A phenylalanine with acidic neighbors marks this site on a TypA/BipA C-terminal domain-containing protein from rosids. The binder is a nanobody whose CDR3 pairs, backbone to backbone, with the target's N-terminal strand. All structures here are modelled, and binding effects are predicted from them rather than measured.

Target: MIDSHEIGFQVAFEDGSSTSYAIASSQERGQMFIGPGTEVYKGQIVGIHQRPGDLSLNVCKKKAATNVRSNKEQTVVLDTPLDYSLDDCIEYIQEDELVEVTPSSIRMCKNPKFAAAKKSR

Starting nanobody: QVQLAETGGGLVQPGGARTLSCAASESILSIFSVGWYRQAPGKPRELVAEISNGGSTNYGDSLKGRFTISRDNAANTVNLQMNNLAPEDTALYYCNAKVIRRRRLYNYWGQGTQVTVSS

Modelled complex:
């Protein structure tokens, strides 16, 4: 017996290095593909969004320097990032998305050429 | 299509232990997550434990510490070790597989295996 429902991706809003602060919030929206200290770029797919539609979010944001005690007394448990293969990426993405393969990494991202073409219409 | 087969159910005494096994028809490394749910008579189905293809685990609220989910890649199974069983753990235990394909999450279910805790 099977059932199904639509999901989306969490997409990096800007280039940068992910933070524990941002990941702690992001992981509540769905499973993450990255942990803290990961270099990301705008448009990179960084996690699952458990609701339909993509969610653009800033995984690089830092906690505002407002309360040092809060930092010392809060324990944030980060989920282990979801590991994935090239075959997994091919199963996950749709036509407006890309898989980037380098000797050291496999990343998924939104296709800026496809997105730009859609906007110009 | 993912087919799931549960084994390991049966009668167990209170305080006892039991291991459930779920065999999948596709590689568990290609499945987004595999897990166990249970349903006692007159109650809704609830999450017991799940493990993602990357190894992340998630447990139901009241079950952490007594139950452990693991996978055996060589046997292509996902196993649930249950310890210190009590009568309230009596339920039909279902294997579940979640597959993501083209922005959809598909749930596949086994037929279930009964675990009964009684003296």
């Amino acid at each position: 017996m099977i059932d199904s429902h639509e999901i989306g991706f969490q997409v990096a809003f800007e280039d940068g290095s992910s933070t524990s602060y941002a990941i702690a919030s992001s992981q509540e929206r769905g499973q993450m593909f990255i942990g803290p200290g990961t270099e990301v770029y705008k448009g990179q797919i960084v996690g699952i969004h458990q609701r339909p539609g993509d969610l653009s979010l800033n995984v690089c944001k830092k906690k505002a320097a407002t309360n040092v005690r809060s930092n010392k007394e809060q324990t944030v448990v980060l989920d282990t990032p979801l590991d994935y293969s090239l075959d997994d990426c091919i199963e996950y993405i749709q036509e407006d998305e890309l898989v980037e393969v380098t000797p050291s990494s496999i990343r998924m991202c939104k296709n800026p050429k496809f997105a730009a073409a859609k906007k110009s219409r | 299509q993912v087919q799931l087969a549960e084994t390991g159910g049966g009668l167990v005494q209170p305080g006892g232990a039991r291991t459930l096994s779920c065999a999948a028809s596709e590689s568990i490394l290609s499945i987004f997550s595999v897990g166990w749910y249970r349903q006692a008579p007159g109650k809704p189905r609830e999450l017991v434990a799940e493990i993602s293809n990357g190894g992340s685990t998630n447990y139901g609220d009241s079950l952490k510490g007594r139950f452990t989910i693991s996978r055996d890649n060589a046997a292509n199974t996902v196993n649930l070790q249950m310890n210190n069983l009590a009568p309230e753990d009596t339920a039909l235990y279902y294997c579940n597989a979640k597959v993501i394909r083209r922005r959809r999450l598909y749930n596949y279910w086994g037929q279930g295996t009964q675990v009964t805790v009684s003296s």

Numbering is sequential along each chain, not an antibody scheme. Binder residues are called positions, while names such as F9 belong to the target. The template is the best design so far.

## Trial 1: Mid-CDR3

The changes are R to H at position 103 and L to Q at position 105. The arginine lies against F9 and Q94 and forms salt bridges with D54 and E97, close to K110; the leucine rests on H5. The pair is a predicted gain for binding and enters the template.

Histidine keeps the packing and hydrogen-bonds to E97, while glutamine still meets H5. Relief of repulsion from K110 may outweigh the lost salt bridges, though neither change is isolated.

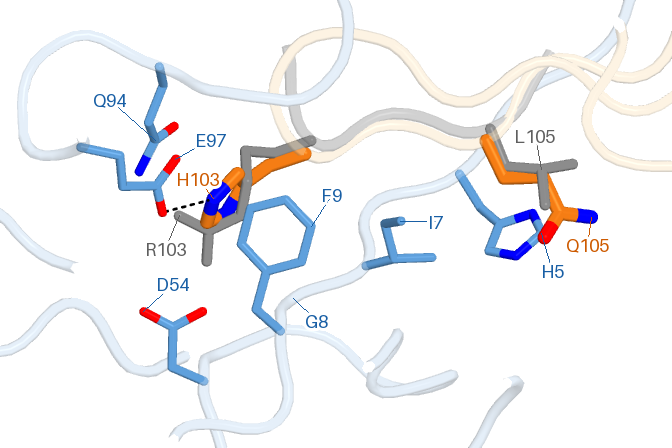
Changes at positions 103 and 105 (old gray, new orange), with target H5, F9 and E97 in blue. Throughout, dashed lines are the polar contacts of just the one model drawn; the discussion ignores those that don't recur across predictions.

## Trial 2: Strand-pairing positions

This trial makes H to R at position 103, Q to Y at position 105 and N to D at position 107, where the template contacts E97, H5 and D3 respectively. In the model, the set hurts binding badly.

Arginine regains its salt bridges, tyrosine reaches I7, and aspartate loses a hydrogen bond to D3. Like charges beside K110 and D3 may contribute.

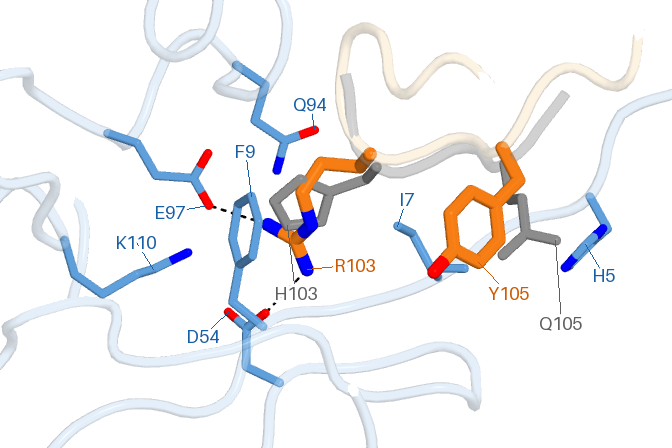
Arginine at position 103 and tyrosine at 105, with H5, E97 and K110.

## Trial 3: CDR1 and CDR3

F to W at position 32 accompanies R to I at position 104 and Y to F at position 108. The phenylalanine touches Q31, I48 and L82, the arginine S4 and H5, and the tyrosine I2. Predicted affinity goes down.

Tryptophan adds F33, Y92 and a hydrogen bond to Q31, isoleucine loses the S4 bonds, and position 108 keeps I2. The contacts single out no cause.

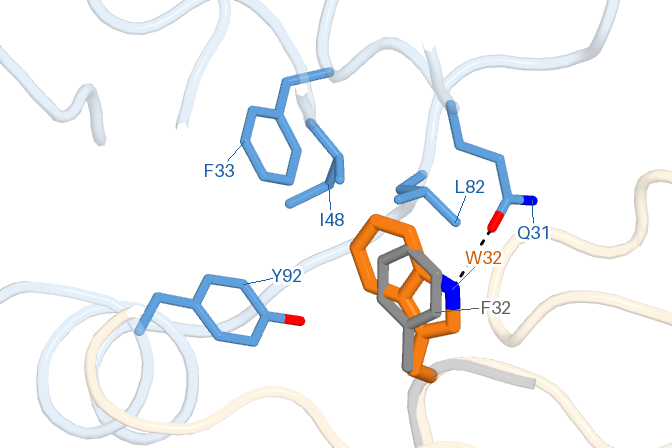
F to W at position 32, among Q31, I48 and L82.

## Trial 4: Along the strand

The changes are H to W at position 103, Q to S at position 105 and N to R at position 107, whose backbones pair with I7, H5 and D3. They are computed to be strongly unfavorable for binding.

The model cannot place this binder reliably, so contacts offer no explanation.

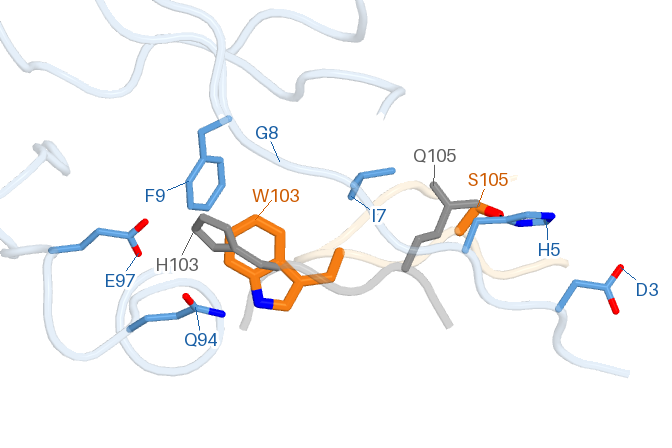
Tryptophan at position 103 and serine at 105, with H5, F9 and E97.

## Trial 5: Near D88 and H5

S to R at position 30 replaces a serine grazing D88, and Q to S at position 105 shortens a side chain on H5. The changes compromise predicted affinity.

Arginine finds no lasting partner, and serine keeps the H5 contacts. It may cover that ring less fully, but the cause is unclear.

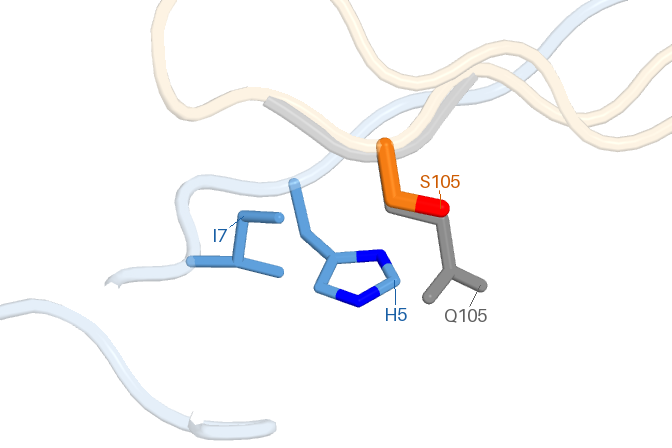
Q to S at position 105, beside H5 and I7.

## Trial 6: Near T80 and S4

S to I at position 56 comes with R to E at position 104. The serine touches T80, and the arginine hydrogen-bonds to S4. The pair is predicted to be roughly binding-neutral, and the template stays.

Isoleucine extends to P81 and L82, while glutamate bonds to S4 and the H5 backbone. Position 104 apparently needs no positive charge.

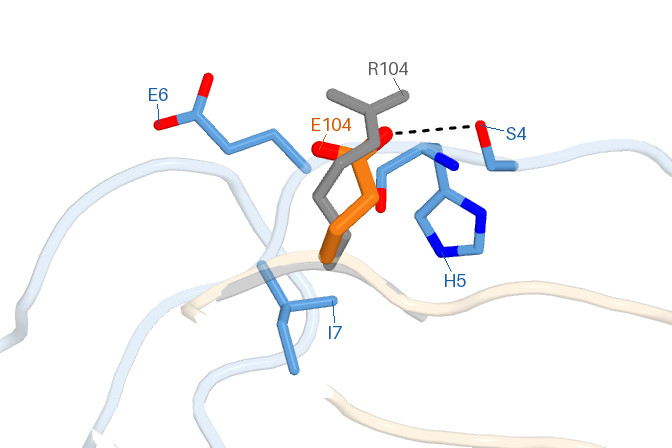
R to E at position 104, beside S4 and H5.

## Trial 7: All three loops

This trial makes F to T at position 32, G to N at position 54 and H to G at position 103. The phenylalanine sits on Q31, I48 and L82, the glycine skims T80, and the histidine meets F9, Q94 and E97. Modelled binding suffers heavily.

Asparagine bonds to the T80 backbone, but the packing of both rings disappears, which probably costs more.

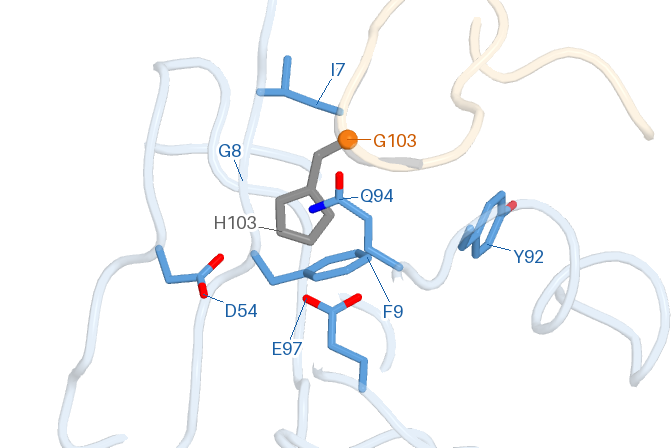
H to G at position 103, near F9, Q94 and E97.

## Trial 8: CDR3 charge

R to S at position 101 replaces an arginine brushing E91 and Y92, and Y to E at position 106 removes a ring from S4. Predicted affinity drops.

Serine bonds to the E91 backbone and position 105 to Q50, but glutamate hardly reaches the strand. A more negative loop probably suits this acidic surface poorly.

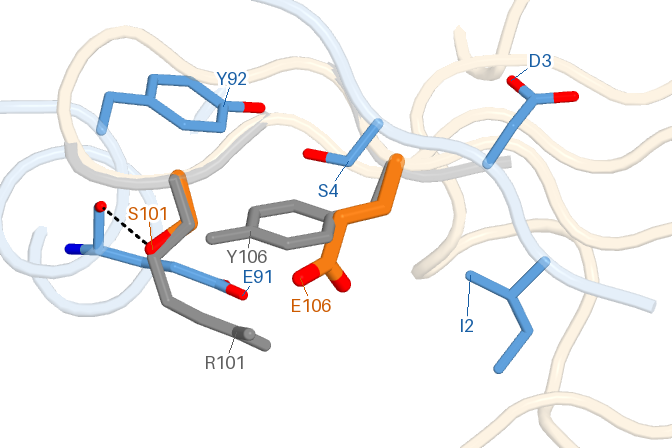
Serine at position 101 and glutamate at 106, with D3, S4 and E91.

## Trial 9: Near I7 and D3

The changes are I to Y at position 100, nestled among I7, I48 and Y92, and N to T at position 107, hydrogen-bonded to D3. They are predicted to be unfavorable for binding.

Tyrosine gains no partners, and threonine keeps only the backbone bond. Either added bulk or the lost bond could be responsible.

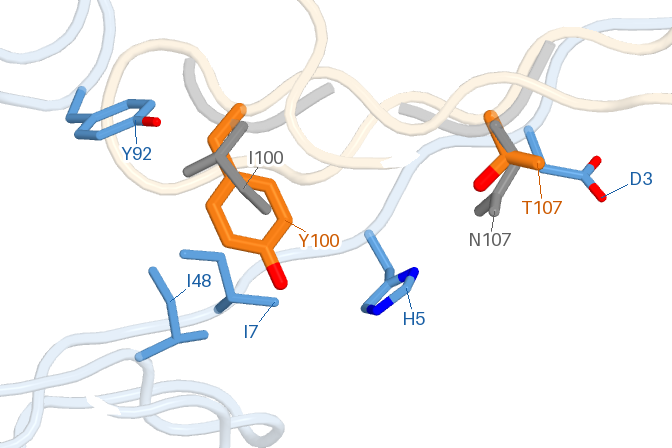
Tyrosine at position 100 and threonine at 107, with D3, I7 and Y92.

## Trial 10: Near D88 and S4

S to V at position 30 alters a faint D88 contact, and Y to G at position 106 removes the side chain on S4. The pair severely compromises expected affinity.

Valine remains peripheral, and glycine scarcely touches the target. Positions 107 and 109 lose hydrogen bonds to D3, and position 109 unpairs from M1, suggesting that flexible glycine loosens the strand.

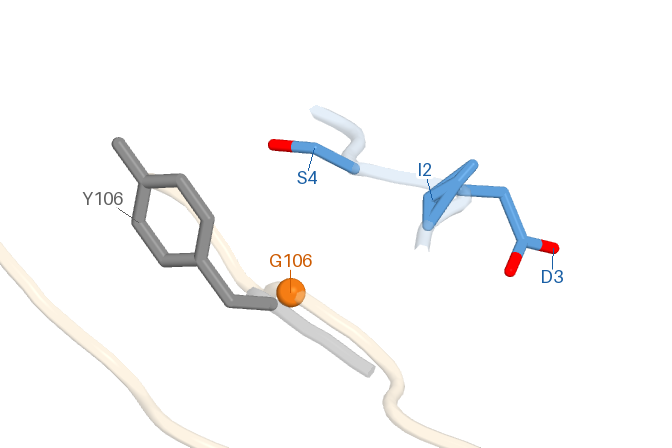
Y to G at position 106, beside I2, D3 and S4.

## Trial 11: CDR2 and CDR3

This trial combines S to T at position 52, N to K at position 58 and R to I at position 104. The serine grazes Q31 and L82, the asparagine has no stable contact, and the arginine bonds to S4. The set is a predicted gain for binding and is carried forward.

Threonine settles against L82 and isoleucine against E6, while lysine stays free. Both β-branched residues may improve packing, although the same isoleucine appears in trial 3's loss.

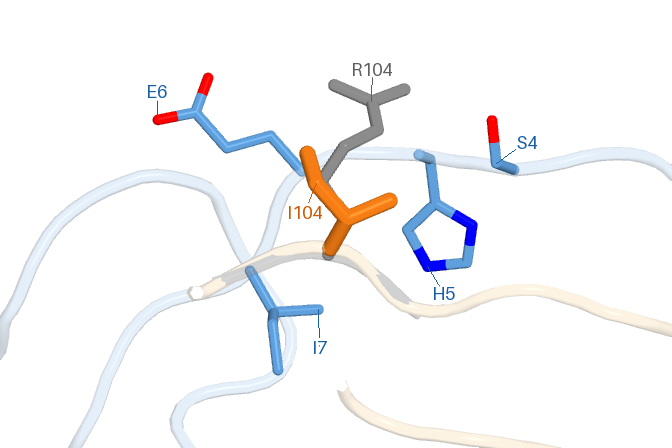
R to I at position 104, beside S4 and E6.

## Trial 12: Aliphatic side chains

The changes are S to I at position 56, I to L at position 104 and N to A at position 107, which touch T80, E6 and D3 respectively. Together they hurt computed binding.

T80 and E6 stay engaged, but alanine keeps only its backbone bond and position 109 releases M1. Fraying there may outweigh new bonds to E91 and Q50.

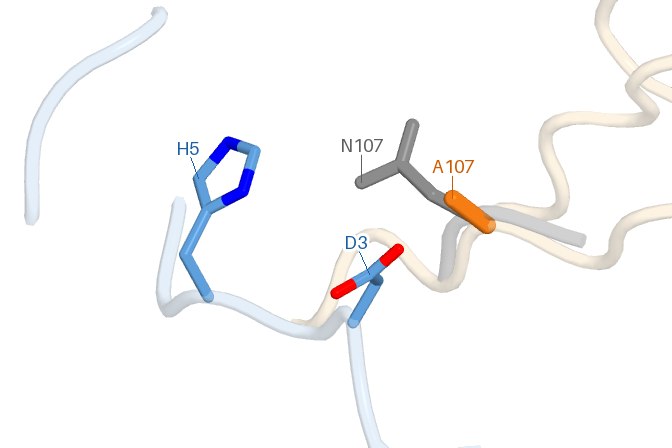
N to A at position 107, near D3 and H5.

## Trial 13: Rings and an acid

F to Y at position 32 joins Q to F at position 105 and N to D at position 107. The old ring contacts Q31, I48 and L82, the glutamine H5, and the asparagine D3. Predicted affinity falls.

Tyrosine loses I48, the new phenylalanine reaches I7 and I48, and aspartate loses a hydrogen bond. Extra packing at position 105 seemingly fails to compensate.

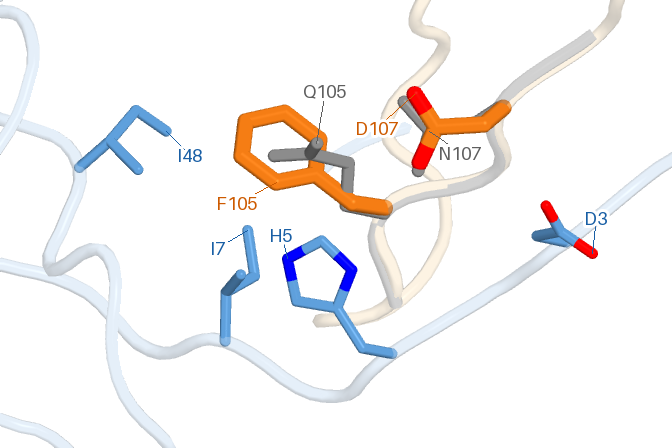
Phenylalanine at position 105 and aspartate at 107, with D3, H5 and I48.

## Trial 14: The target's N-terminus

This trial makes L to S at position 29, N to D at position 107 and Y to M at position 108. The leucine has no consistent contact, the asparagine bonds to D3, and the tyrosine lies on I2. The set is predicted to be favorable for binding and becomes the template.

Aspartate retains only backbone pairing, and methionine keeps I2. Position 1 gains I2, position 104 gains H5, and position 101 forms a salt bridge with E91. Since this aspartate also appears in two losses, the benefit may come from its companions.

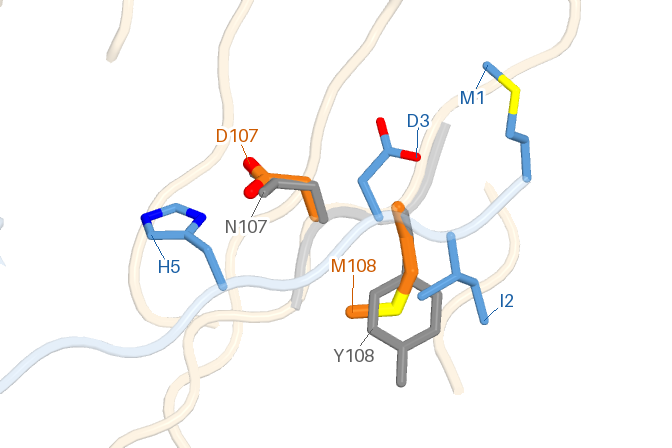
Aspartate at position 107 and methionine at 108, with I2 and D3.

## Trial 15: Around L82 and E6

The changes are F to I at position 32, S to R at position 56 and I to L at position 104. The ring meets Q31, I48 and L82, the serine T80, and the isoleucine H5 and E6. They compromise modelled affinity.

Position 32 trades Q31 and I48 for Y92, and leucine loses H5. Arginine's new salt bridge to D79 apparently cannot offset this.

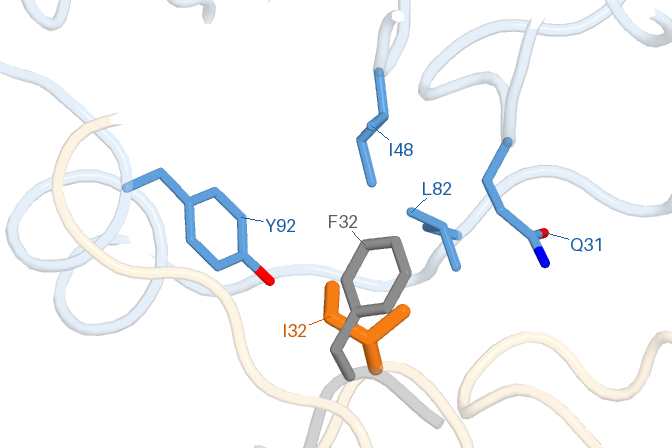
F to I at position 32, among Q31, I48, L82 and Y92.

## Trial 16: Adjacent positions

Q to L at position 105 and Y to D at position 106 replace a glutamine on H5 and a tyrosine spanning I2 and S4. The pair is a predicted loss for binding.

Leucine adds I7 and aspartate bonds to S4, but positions 53 and 104 lose packing on D83 and H5. As in trial 8, an acid near D3 may be unwelcome.

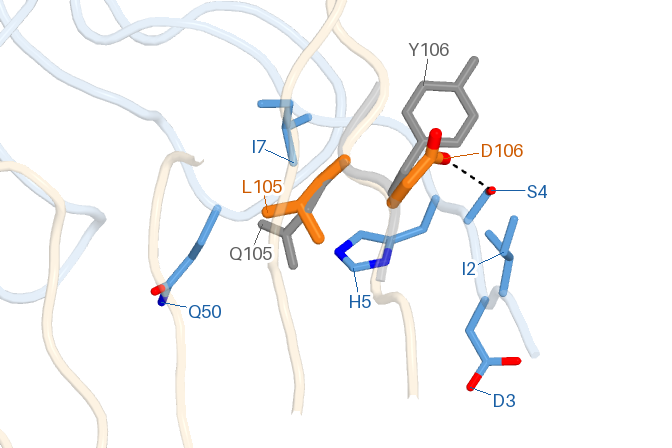
Leucine at position 105 and aspartate at 106, with S4, H5 and I7.

## Trial 17: CDR3 shape

H to T at position 103 accompanies I to L at position 104 and Y to W at position 106. The histidine touches F9, Q94 and E97, the isoleucine H5 and E6, and the tyrosine I2 and S4. In the model, the set hurts binding greatly.

Tryptophan keeps its partners, but threonine loses F9 and E97, leucine loses H5, and position 109 loses its D3 bond. The missing histidine is a likely contributor.

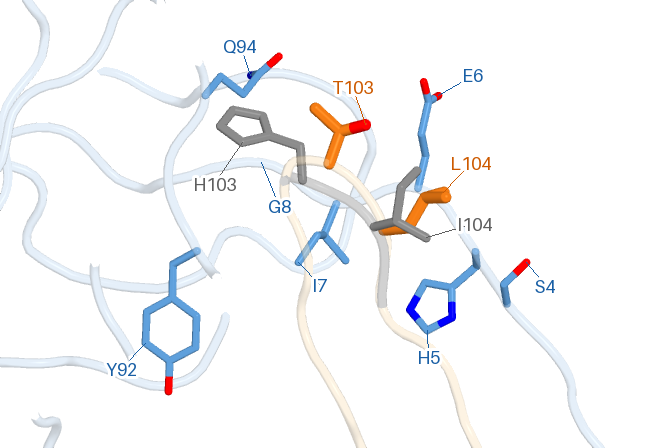
Threonine at position 103 and leucine at 104, with H5, E6 and Q94.

## The resulting design

The best design comes from trial 14 and is predicted to bind far better than the start.

Final nanobody: QVQLAETGGGLVQPGGARTLSCAASESISSIFSVGWYRQAPGKPRELVAEITNGGSTKYGDSLKGRFTISRDNAANTVNLQMNNLAPEDTALYYCNAKVIRRHIQYDMWGQGTQVTVSS

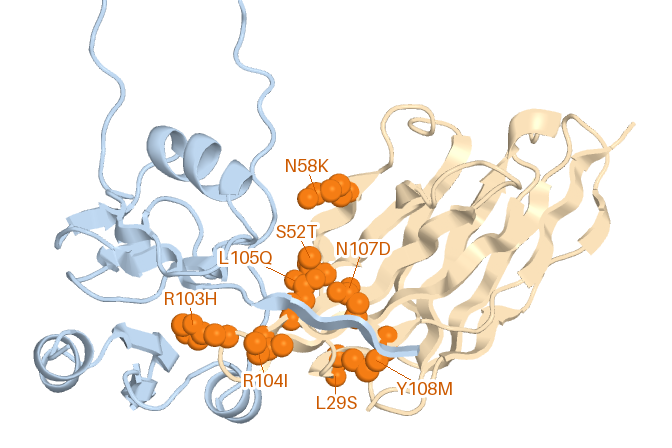
The final complex, target pale blue and binder pale orange, with changed side chains as orange spheres.

The predictions favor a CDR3 whose positions 103, 105, 107 and 109 pair with the backbone of I7, H5, D3 and M1. Histidine at position 103, against F9 and E97, is the clearest preference: every trial replacing it fares far worse, though always alongside other changes. Along the strand, the favored residues are isoleucine at position 104, glutamine at 105, tyrosine at 106, asparagine or aspartate at 107, and methionine at 108.

Beside the strand, the models favor phenylalanine at position 32, threonine at 52 and isoleucine at 100, covering I7, I48, L82 and Y92. They argue against glycine or acids at position 106, aromatics at 105, leucine at 104, resizing position 32, and giving up packing for salt bridges.